Researcher: The target is large ribosomal subunit protein uL29, from candidate phyla bacteria. Its sequence is MKIKEQLQEFKQKAEKELLESLNQSYEELRRLRFQVRLGELKDVSVIKKQKRRIALILTVLREKINIQEAGGKDEKKTSR

The starting binder is an antibody Fv: VH: EVQLQESGPSLVKPSQTLSLTCSVTGDSITDDYWSWIRKFPGNKLEYMGYIFDNGFTLYHPSLKSRISITRDTSKNQYYLQLNSVTTEDTATYYCASSSFEVWGAGTTVTVSS VL: DIVLTQSPATLSVTPGDSVSLSCRASQSVSDYLHWYQQKSHESPRLLIKYASESASGIPSRFSGSGSGTDFTLSINSVETEDFGMYFCQQANSGLSTFGGGTKLEIK

Computed backbone of the complex, before any changes:
Amino acid sequence: MKIKEQLQEFKQKAEKELLESLNQSYEELRRLRFQVRLGELKDVSVIKKQKRRIALILTVLREKINIQEAGGKDEKKTSR
Amino acid sequence: EVQLQESGPSLVKPSQTLSLTCSVTGDSITDDYWSWIRKFPGNKLEYMGYIFDNGFTLYHPSLKSRISITRDTSKNQYYLQLNSVTTEDTATYYCASSSFEVWGAGTTVTVSS
Amino acid sequence: DIVLTQSPATLSVTPGDSVSLSCRASQSVSDYLHWYQQKSHESPRLLIKYASESASGIPSRFSGSGSGTDFTLSINSVETEDFGMYFCQQANSGLSTFGGGTKLEIK
Repeated sequence: MKIKEQLQEFKQKAEKELLESLNQSYEELRRLRFQVRLGELKDVSVIKKQKRRIALILTVLREKINIQEAGGKDEKKTSR
Repeated sequence: EVQLQESGPSLVKPSQTLSLTCSVTGDSITDDYWSWIRKFPGNKLEYMGYIFDNGFTLYHPSLKSRISITRDTSKNQYYLQLNSVTTEDTATYYCASSSFEVWGAGTTVTVSS
Repeated sequence: DIVLTQSPATLSVTPGDSVSLSCRASQSVSDYLHWYQQKSHESPRLLIKYASESASGIPSRFSGSGSGTDFTLSINSVETEDFGMYFCQQANSGLSTFGGGTKLEIK
């Protein structure tokens, strides 16, 4: 599944569903890392794919939280 | 290889802010997510919250109004602030890695007048 | 939030006895359930991960079973070093949660 399609899929999910997916993805990443330590993981590219999945979920969660906080004021302020 | 160590005051007065630091060695804090956990008298454990790769945080619902977890990647440290403490916040506070195989030694904080 | 109920709260045994500790989840956590031991004045130590997989360096007398909502930690032939607190933890949904613990003590 292409990254763009994964992103659209996650954007459609509710915050609770995203948090559940996030927890499960981190747990799966830990299982894969353990398999690497034992020398049992045949295709290490699955670790990269799992890290990308986590990053996409975090991006969507952060956007959803920022939208909720936009009614408050925010920190944008000076600079750079 | 990875080590975590908590530091901060052992005694805090009610209504003040509890501030703790977790110092991480042997790994970069930007490669994982990191947590604060506390153990109450009576041996009850509670995850207080996490800070994730991109700085996003997730907090226990009962603490949401008074907790803040932050980090300083240049110092490889992350922090806990808990505002408006009461005696019910007396606990041993731990920092831990996401794998839950590595925990700090814990620091006992008493909230008392 | 997922509530984990551990039973019994306290288990008094003689070294050499075999015991089972229970953890029940209020909703399914699949196999994302972990077991910890915590002795006095020490940090928690991971024993079993993913319901049944031993953590590194854990004696074979510790084993875990179950999935979904009902989980068991078994200790065959308890040794004096095993006395202490045992916690289950779910990592399936939301912020992770712990059970209330079972105290294993000498009879």

What is the site like?

Modeller: It is helical, with hydrophobic L22, Y26 and L58 near polar N23, Q24 and E27 and basic R30 and R31. H: and L: mark the antibody's heavy and light chains, each numbered sequentially; unprefixed residues are the target's. Every structure and effect here is computed, with no binding measurements involved.

Researcher: Take H:Y33R/H:F52L/H:G55T/L:S56D. H:Y33 packs against Y26 and R30 and hydrogen-bonds to R30, H:F52 touches L22, Y26 and L58, H:G55 grazes R62, and L:S56 has no lasting contact.

Modeller: Predicted binding is weaker than at the start. No reliable pose emerges, and no single mutation can be blamed.

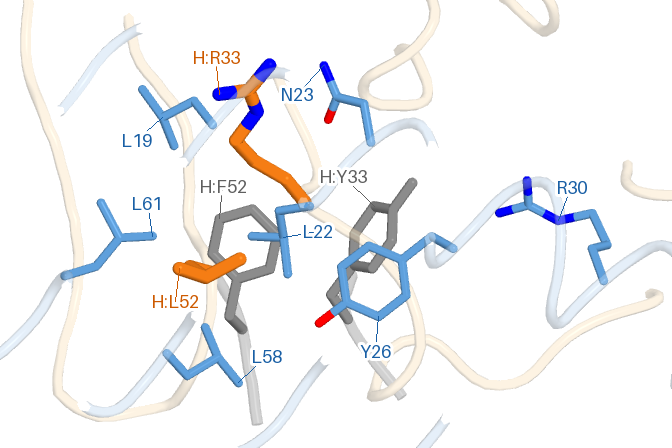
H:F52L and H:Y33R near L22, Y26, R30 and L58, with old side chains gray, new ones orange and target residues blue. These views use one predicted model apiece and draw its polar contacts as dashes; the text counts only contacts that most of the models share.

Researcher: What about L:E53W? This CDR-L2 glutamate forms a salt bridge with R31.

Modeller: It scores below the start, with an uncertain pose. Tryptophan cannot supply the negative charge that R31 probably favors.

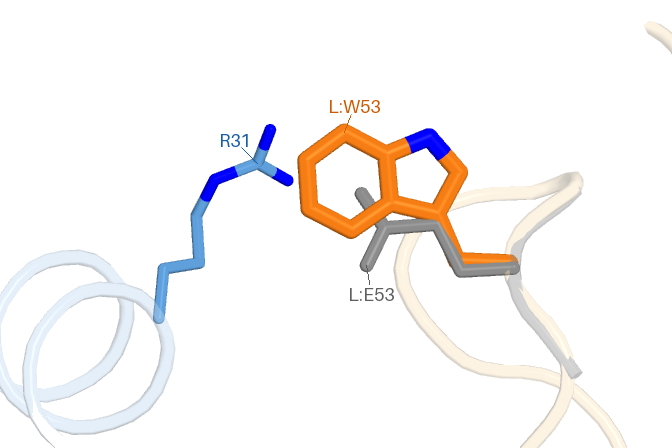
L:E53W beside R31.

Researcher: And H:Y33R/H:F52Y/L:N92Y/L:S93G? In CDR-L3, L:N92 hydrogen-bonds to Q24 and L:S93 rests against E20.

Modeller: Predicted binding is stronger, making this the current lead. H:R33 touches Y26, hydrogen-bonds to N23 and pairs with E27, while H:Y52 keeps the hydrophobic contacts. L:Y92 lies against Q24, and backbone hydrogen bonds link L:Y92 to Q24 and L:G93 to N23. Better polar pairing may help, but the four mutations are not separated here.

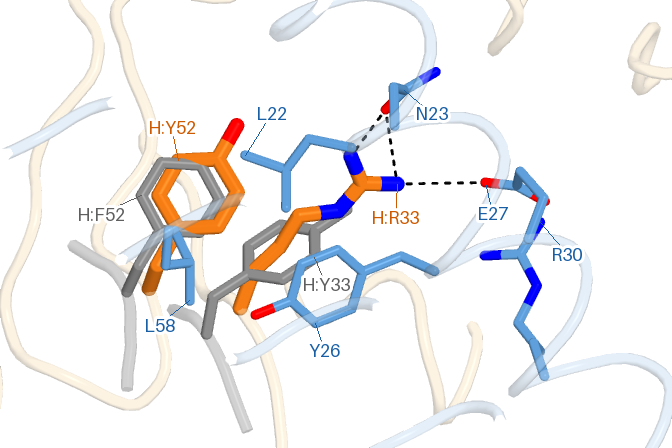
H:F52Y and H:Y33R among L22, N23, Y26, E27 and L58.

Researcher: Does L:Y92F alter anything, given that tyrosine's packing and backbone bond with Q24?

Modeller: The predicted effect is neutral, so the lead stays. Phenylalanine keeps both contacts, suggesting the hydroxyl is dispensable.

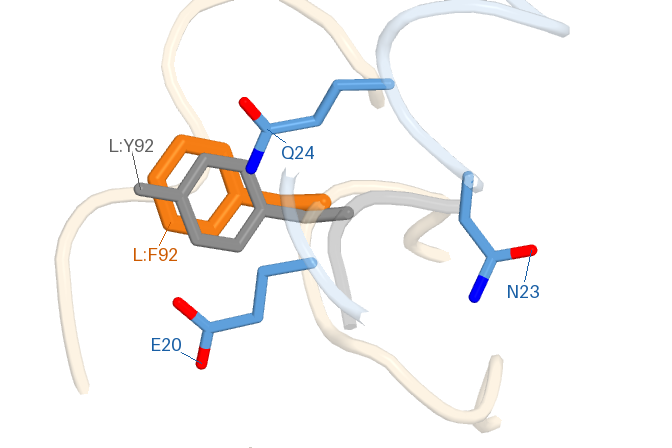
L:Y92F near E20, N23 and Q24.

Researcher: How about H:T57L, at a CDR-H2 position with no stable target contact?

Modeller: It is predicted to stabilize the complex and is carried forward. Leucine makes no stable contact either, but in CDR-H3, H:S99 now touches L29 and hydrogen-bonds to R33, and H:F100 packs against R33. The H:R33 salt bridge and L:Y92 backbone bond disappear. The benefit seems indirect, perhaps from how the loops settle.

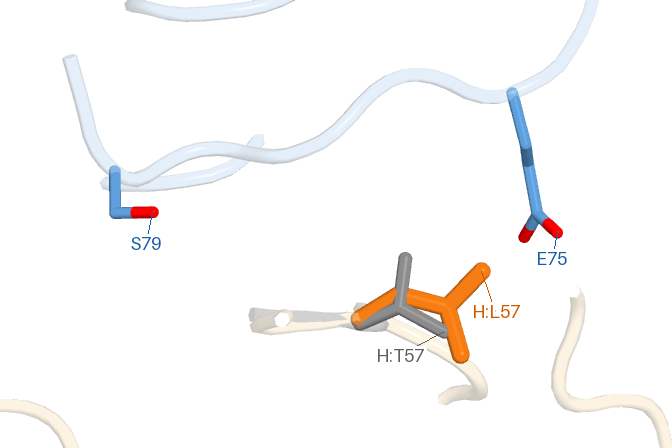
H:T57L with E75 and S79.

Researcher: What if H:Y52F restores the original ring against L22, Y26 and L58?

Modeller: That scores below the current lead. Phenylalanine touches the same three residues, so the hydroxyl appears to matter in a way the contacts don't explain.

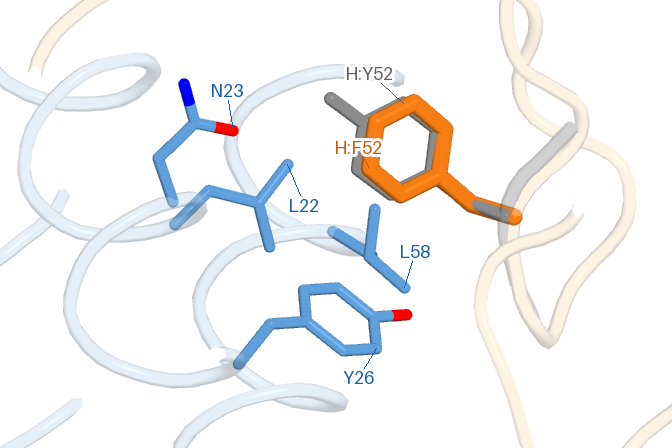
H:Y52F among L22, Y26 and L58.

Researcher: And L:S56A? This CDR-L2 serine now just brushes F34.

Modeller: The predicted effect is negative. Alanine has no lasting contact, the pose shifts, and H:S99 and H:F100 lose their hold on L29 and R33. That loss probably matters more than the serine's own contact.

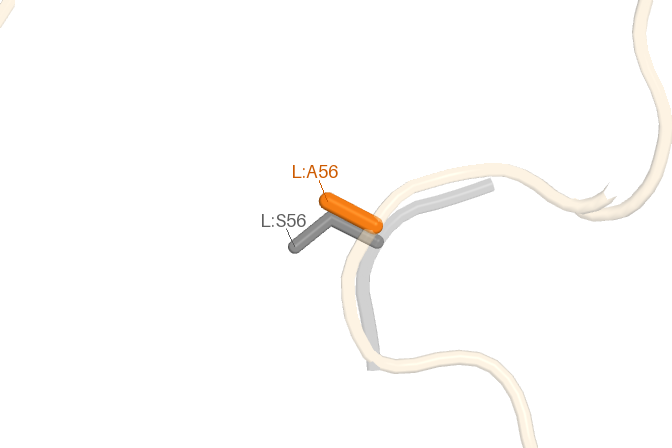
L:S56A, with no target residue close enough to draw.

Researcher: Consider H:Y52F/H:G55D/H:F56Y/L:K49F. H:Y52 sits on its hydrophobic patch, H:G55 skims R62, H:F56 packs against L58 and I65, and framework L:K49 against F34.

Modeller: It is predicted to destabilize the complex. In a shifted pose, H:F52 keeps only L58 and H:Y56 scarcely reaches I65, while H:D55 and L:F49 match their predecessors' contacts. H:R33 regains E27, but the looser CDR-H2 packing may outweigh that.

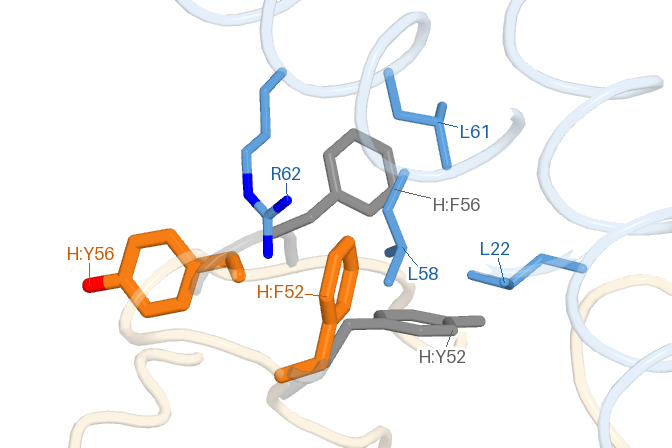
H:F56Y and H:Y52F near L22, L58, L61 and R62.

Researcher: What does H:G55W do, where glycine only grazes R62?

Modeller: Predicted binding is much weaker, with no dependable pose. The loop may need glycine's backbone freedom, or lack room for an indole.

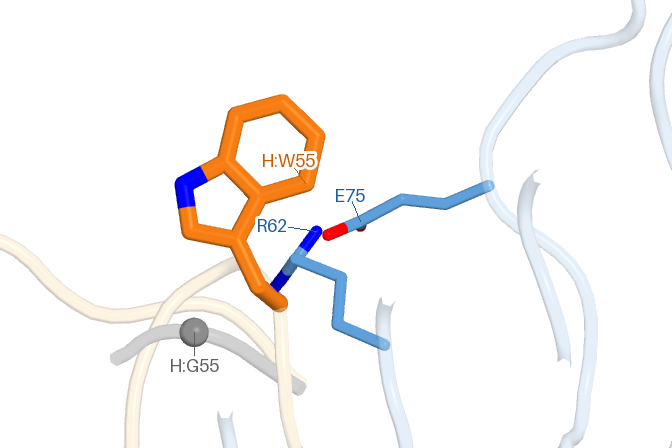
H:G55W with R62 and E75.

Researcher: Take H:D53N/L:H34F/L:S56T/L:G94N. H:D53 hydrogen-bonds to Y26 and touches Y26 and L58, L:H34 hydrogen-bonds to E27 and R30, L:S56 brushes F34, and L:G94 has a backbone bond to N23.

Modeller: The variant scores far below the current lead and cannot be placed confidently. Phenylalanine cannot make the histidine's hydrogen bonds, but any of the four could contribute.

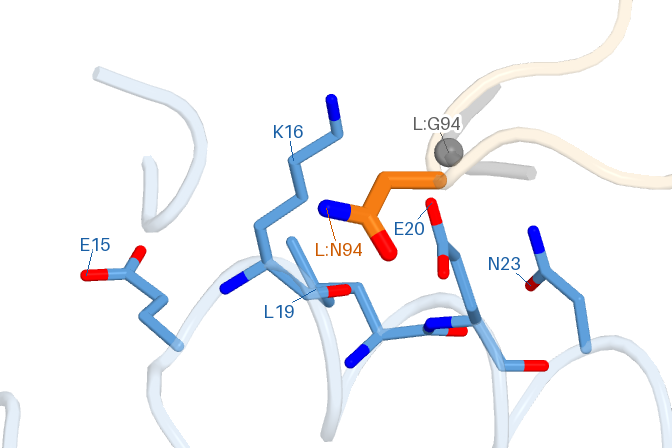
L:G94N near L19, E20 and N23.

Researcher: And H:N54L? The asparagine lies against L58, with a backbone hydrogen bond to R62.

Modeller: The predicted effect is negative. Both contacts survive and H:F56 even gains L19, so contacts offer no explanation. Asparagine may suit the loop's turn better.

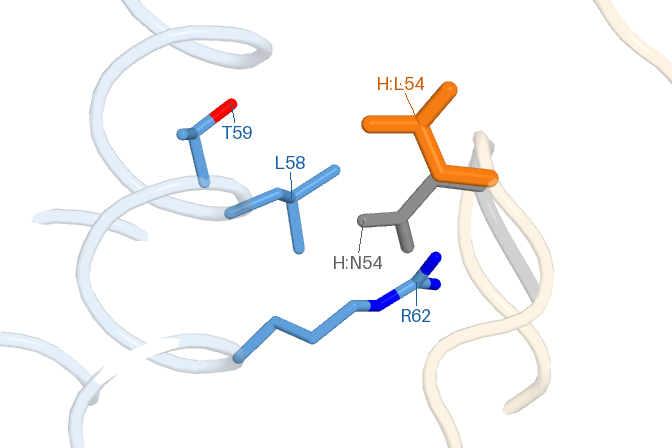
H:N54L beside L58, T59 and R62.

Researcher: What about H:D53F/H:G55F/H:F56W/L:Y32N? Those CDR-H2 residues together meet Y26, L58, R62 and I65, and L:Y32 packs against Q24 and E27.

Modeller: It is predicted to destabilize the complex greatly, leaving no trustworthy pose. Three enlarged side chains may crowd the loop, though losing the L:Y32 ring could also count.

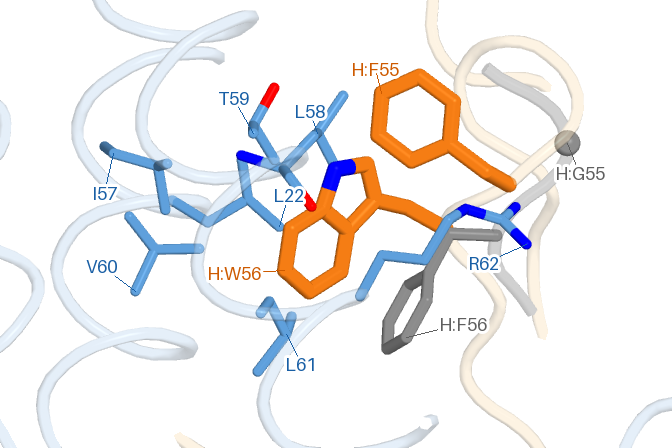
H:F56W and H:G55F near L22, L58, L61 and R62.

Researcher: How does L:A91D fare? That CDR-L3 alanine rests against E27.

Modeller: Predicted binding is stronger, and it becomes the current lead. Aspartate still touches E27 and adds two kinds of hydrogen bond to N23, backbone and side-chain. These apparently outweigh having two negative charges close together.

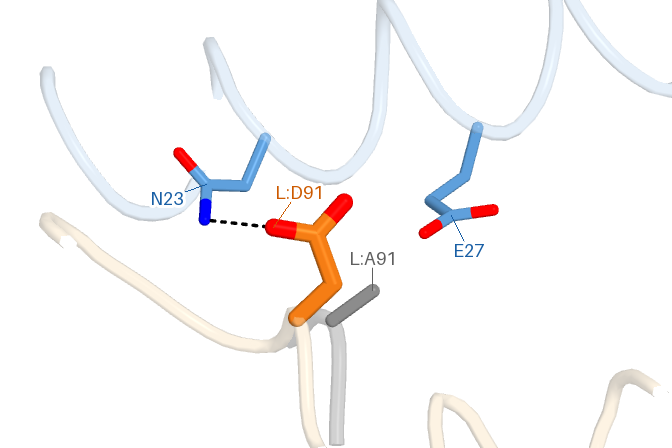
L:A91D with N23 and E27.

Researcher: And H:Y52M, replacing the ring that spans L22, Y26 and L58?

Modeller: It scores far below the current lead. Methionine keeps only Y26, the pose moves, and H:D31 loses R33 and K51 despite new CDR-H1 contacts around Y26 and R30. A flexible chain probably cannot anchor this patch as a ring does.

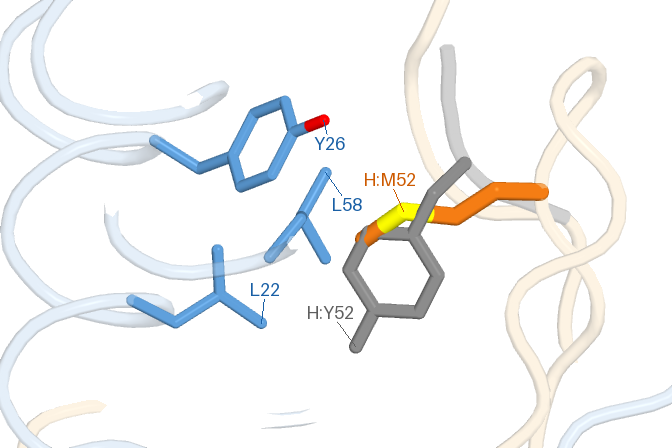
H:Y52M among L22, Y26 and L58.

Researcher: What does L:S56A do in this background, where the serine packs against F34?

Modeller: Predicted binding is essentially unchanged, and the lead stays. Alanine keeps the F34 contact this time, so the mutation's effect seems to depend on its surroundings.

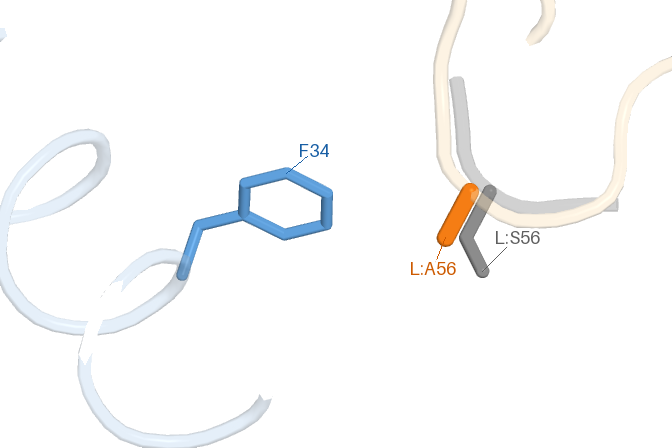
L:S56A beside F34.

Researcher: Consider H:Y52F/H:L57T/L:D91S/L:Y92N. H:Y52 covers its usual patch, H:L57 has no stable contact, L:D91 bonds to N23, and L:Y92 now touches E20.

Modeller: The predicted effect is strongly negative. H:F52 keeps its contacts and H:T57 adds none. L:S91 hydrogen-bonds to E27 instead of N23, L:N92 bonds to Q24, and some heavy-chain packing on Y26, L29 and L61 disappears. Undoing several earlier gains together probably accounts for the drop.

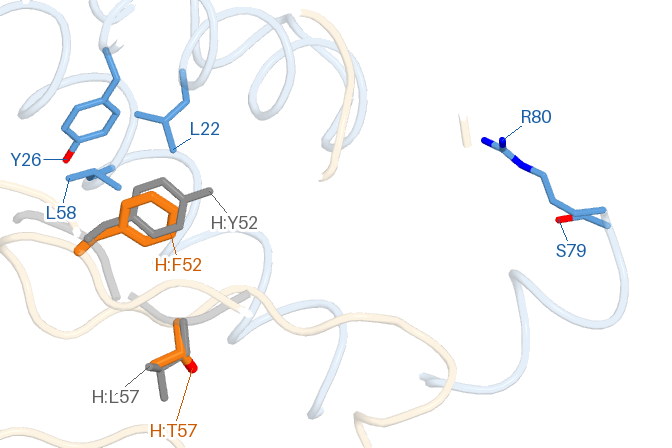
H:Y52F and H:L57T with L22, Y26, L58, S79 and R80.

Researcher: And H:D31P/H:D53G/L:Y50F/L:S56T? H:D31 has a backbone bond to R33 and a salt bridge to K51. H:D53 meets Y26 and L58, L:Y50 hydrogen-bonds to E27 and touches E27 and R31, and L:S56 meets F34.

Modeller: It scores about level with the current lead, which stays. H:P31 and H:G53 lose their contacts, L:T56 only brushes F34, and CDR-H3 packing thins. L:F50 gives up the hydrogen bonds but packs against E27, R30 and R31. New contacts with L19, Q24 and E28 elsewhere may compensate.

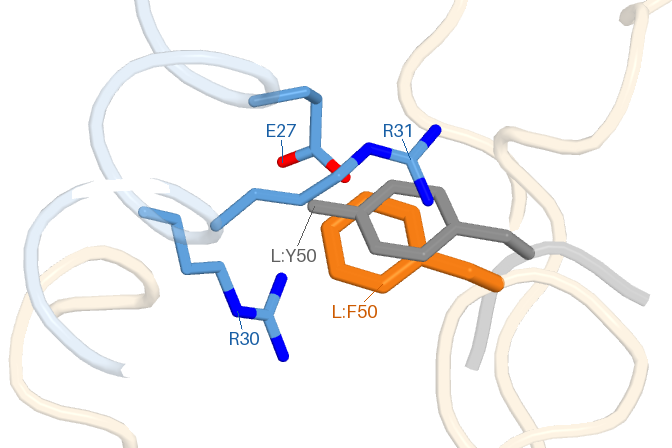
L:Y50F near E27, R30 and R31.

Researcher: Which design is best overall?

Modeller: The one carrying H:Y33R/H:F52Y/H:T57L/L:A91D/L:N92Y/L:S93G. Its predicted binding is much stronger than the start's, and its modelled interface is confident. Its sequence is VH: EVQLQESGPSLVKPSQTLSLTCSVTGDSITDDRWSWIRKFPGNKLEYMGYIYDNGFLLYHPSLKSRISITRDTSKNQYYLQLNSVTTEDTATYYCASSSFEVWGAGTTVTVSS VL: DIVLTQSPATLSVTPGDSVSLSCRASQSVSDYLHWYQQKSHESPRLLIKYASESASGIPSRFSGSGSGTDFTLSINSVETEDFGMYFCQQDYGGLSTFGGGTKLEIK

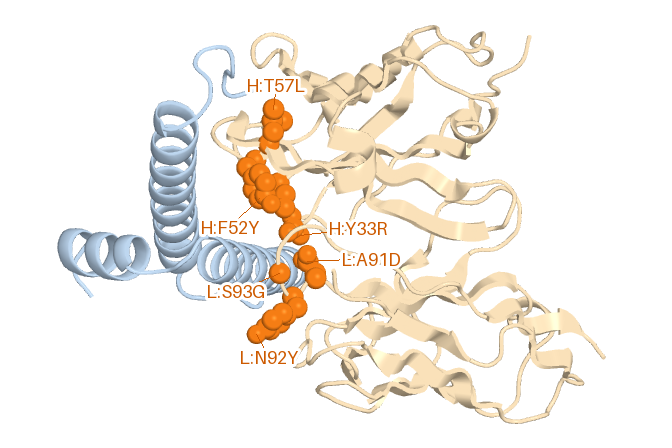
The final complex, with the target pale blue, the binder pale orange and side chains that differ from the start as orange spheres.

Researcher: So what does this target want from a binder?

Modeller: The predictions favor an aromatic ring at H:52 across L22, Y26 and L58, with tyrosine above phenylalanine and far above methionine. H:F56 extends that packing to L61 and I65. Nearby, they favor asparagine at H:54, glycine at H:55 and, indirectly, leucine at H:57.

On the polar stretch they favor hydrogen-bond partners: L:D91 and the L:G94 backbone for N23, and L:H34 for E27 and R30. L:Y32 and L:Y50 lay rings against Q24, E27 and R31, and either tyrosine or phenylalanine serves at L:92. Acidic residues meet the basic side, with L:D31 at R31, H:D27 at R33 and H:E101 at R30 and R37, while H:S99 and H:F100 hold L29 and R33. Many of these are modelled contacts never varied alone.

The predictions argue against tryptophan at H:55 or L:53, leucine at H:54 and losing the ring at H:52, and they suggest caution about crowding CDR-H2 with larger side chains.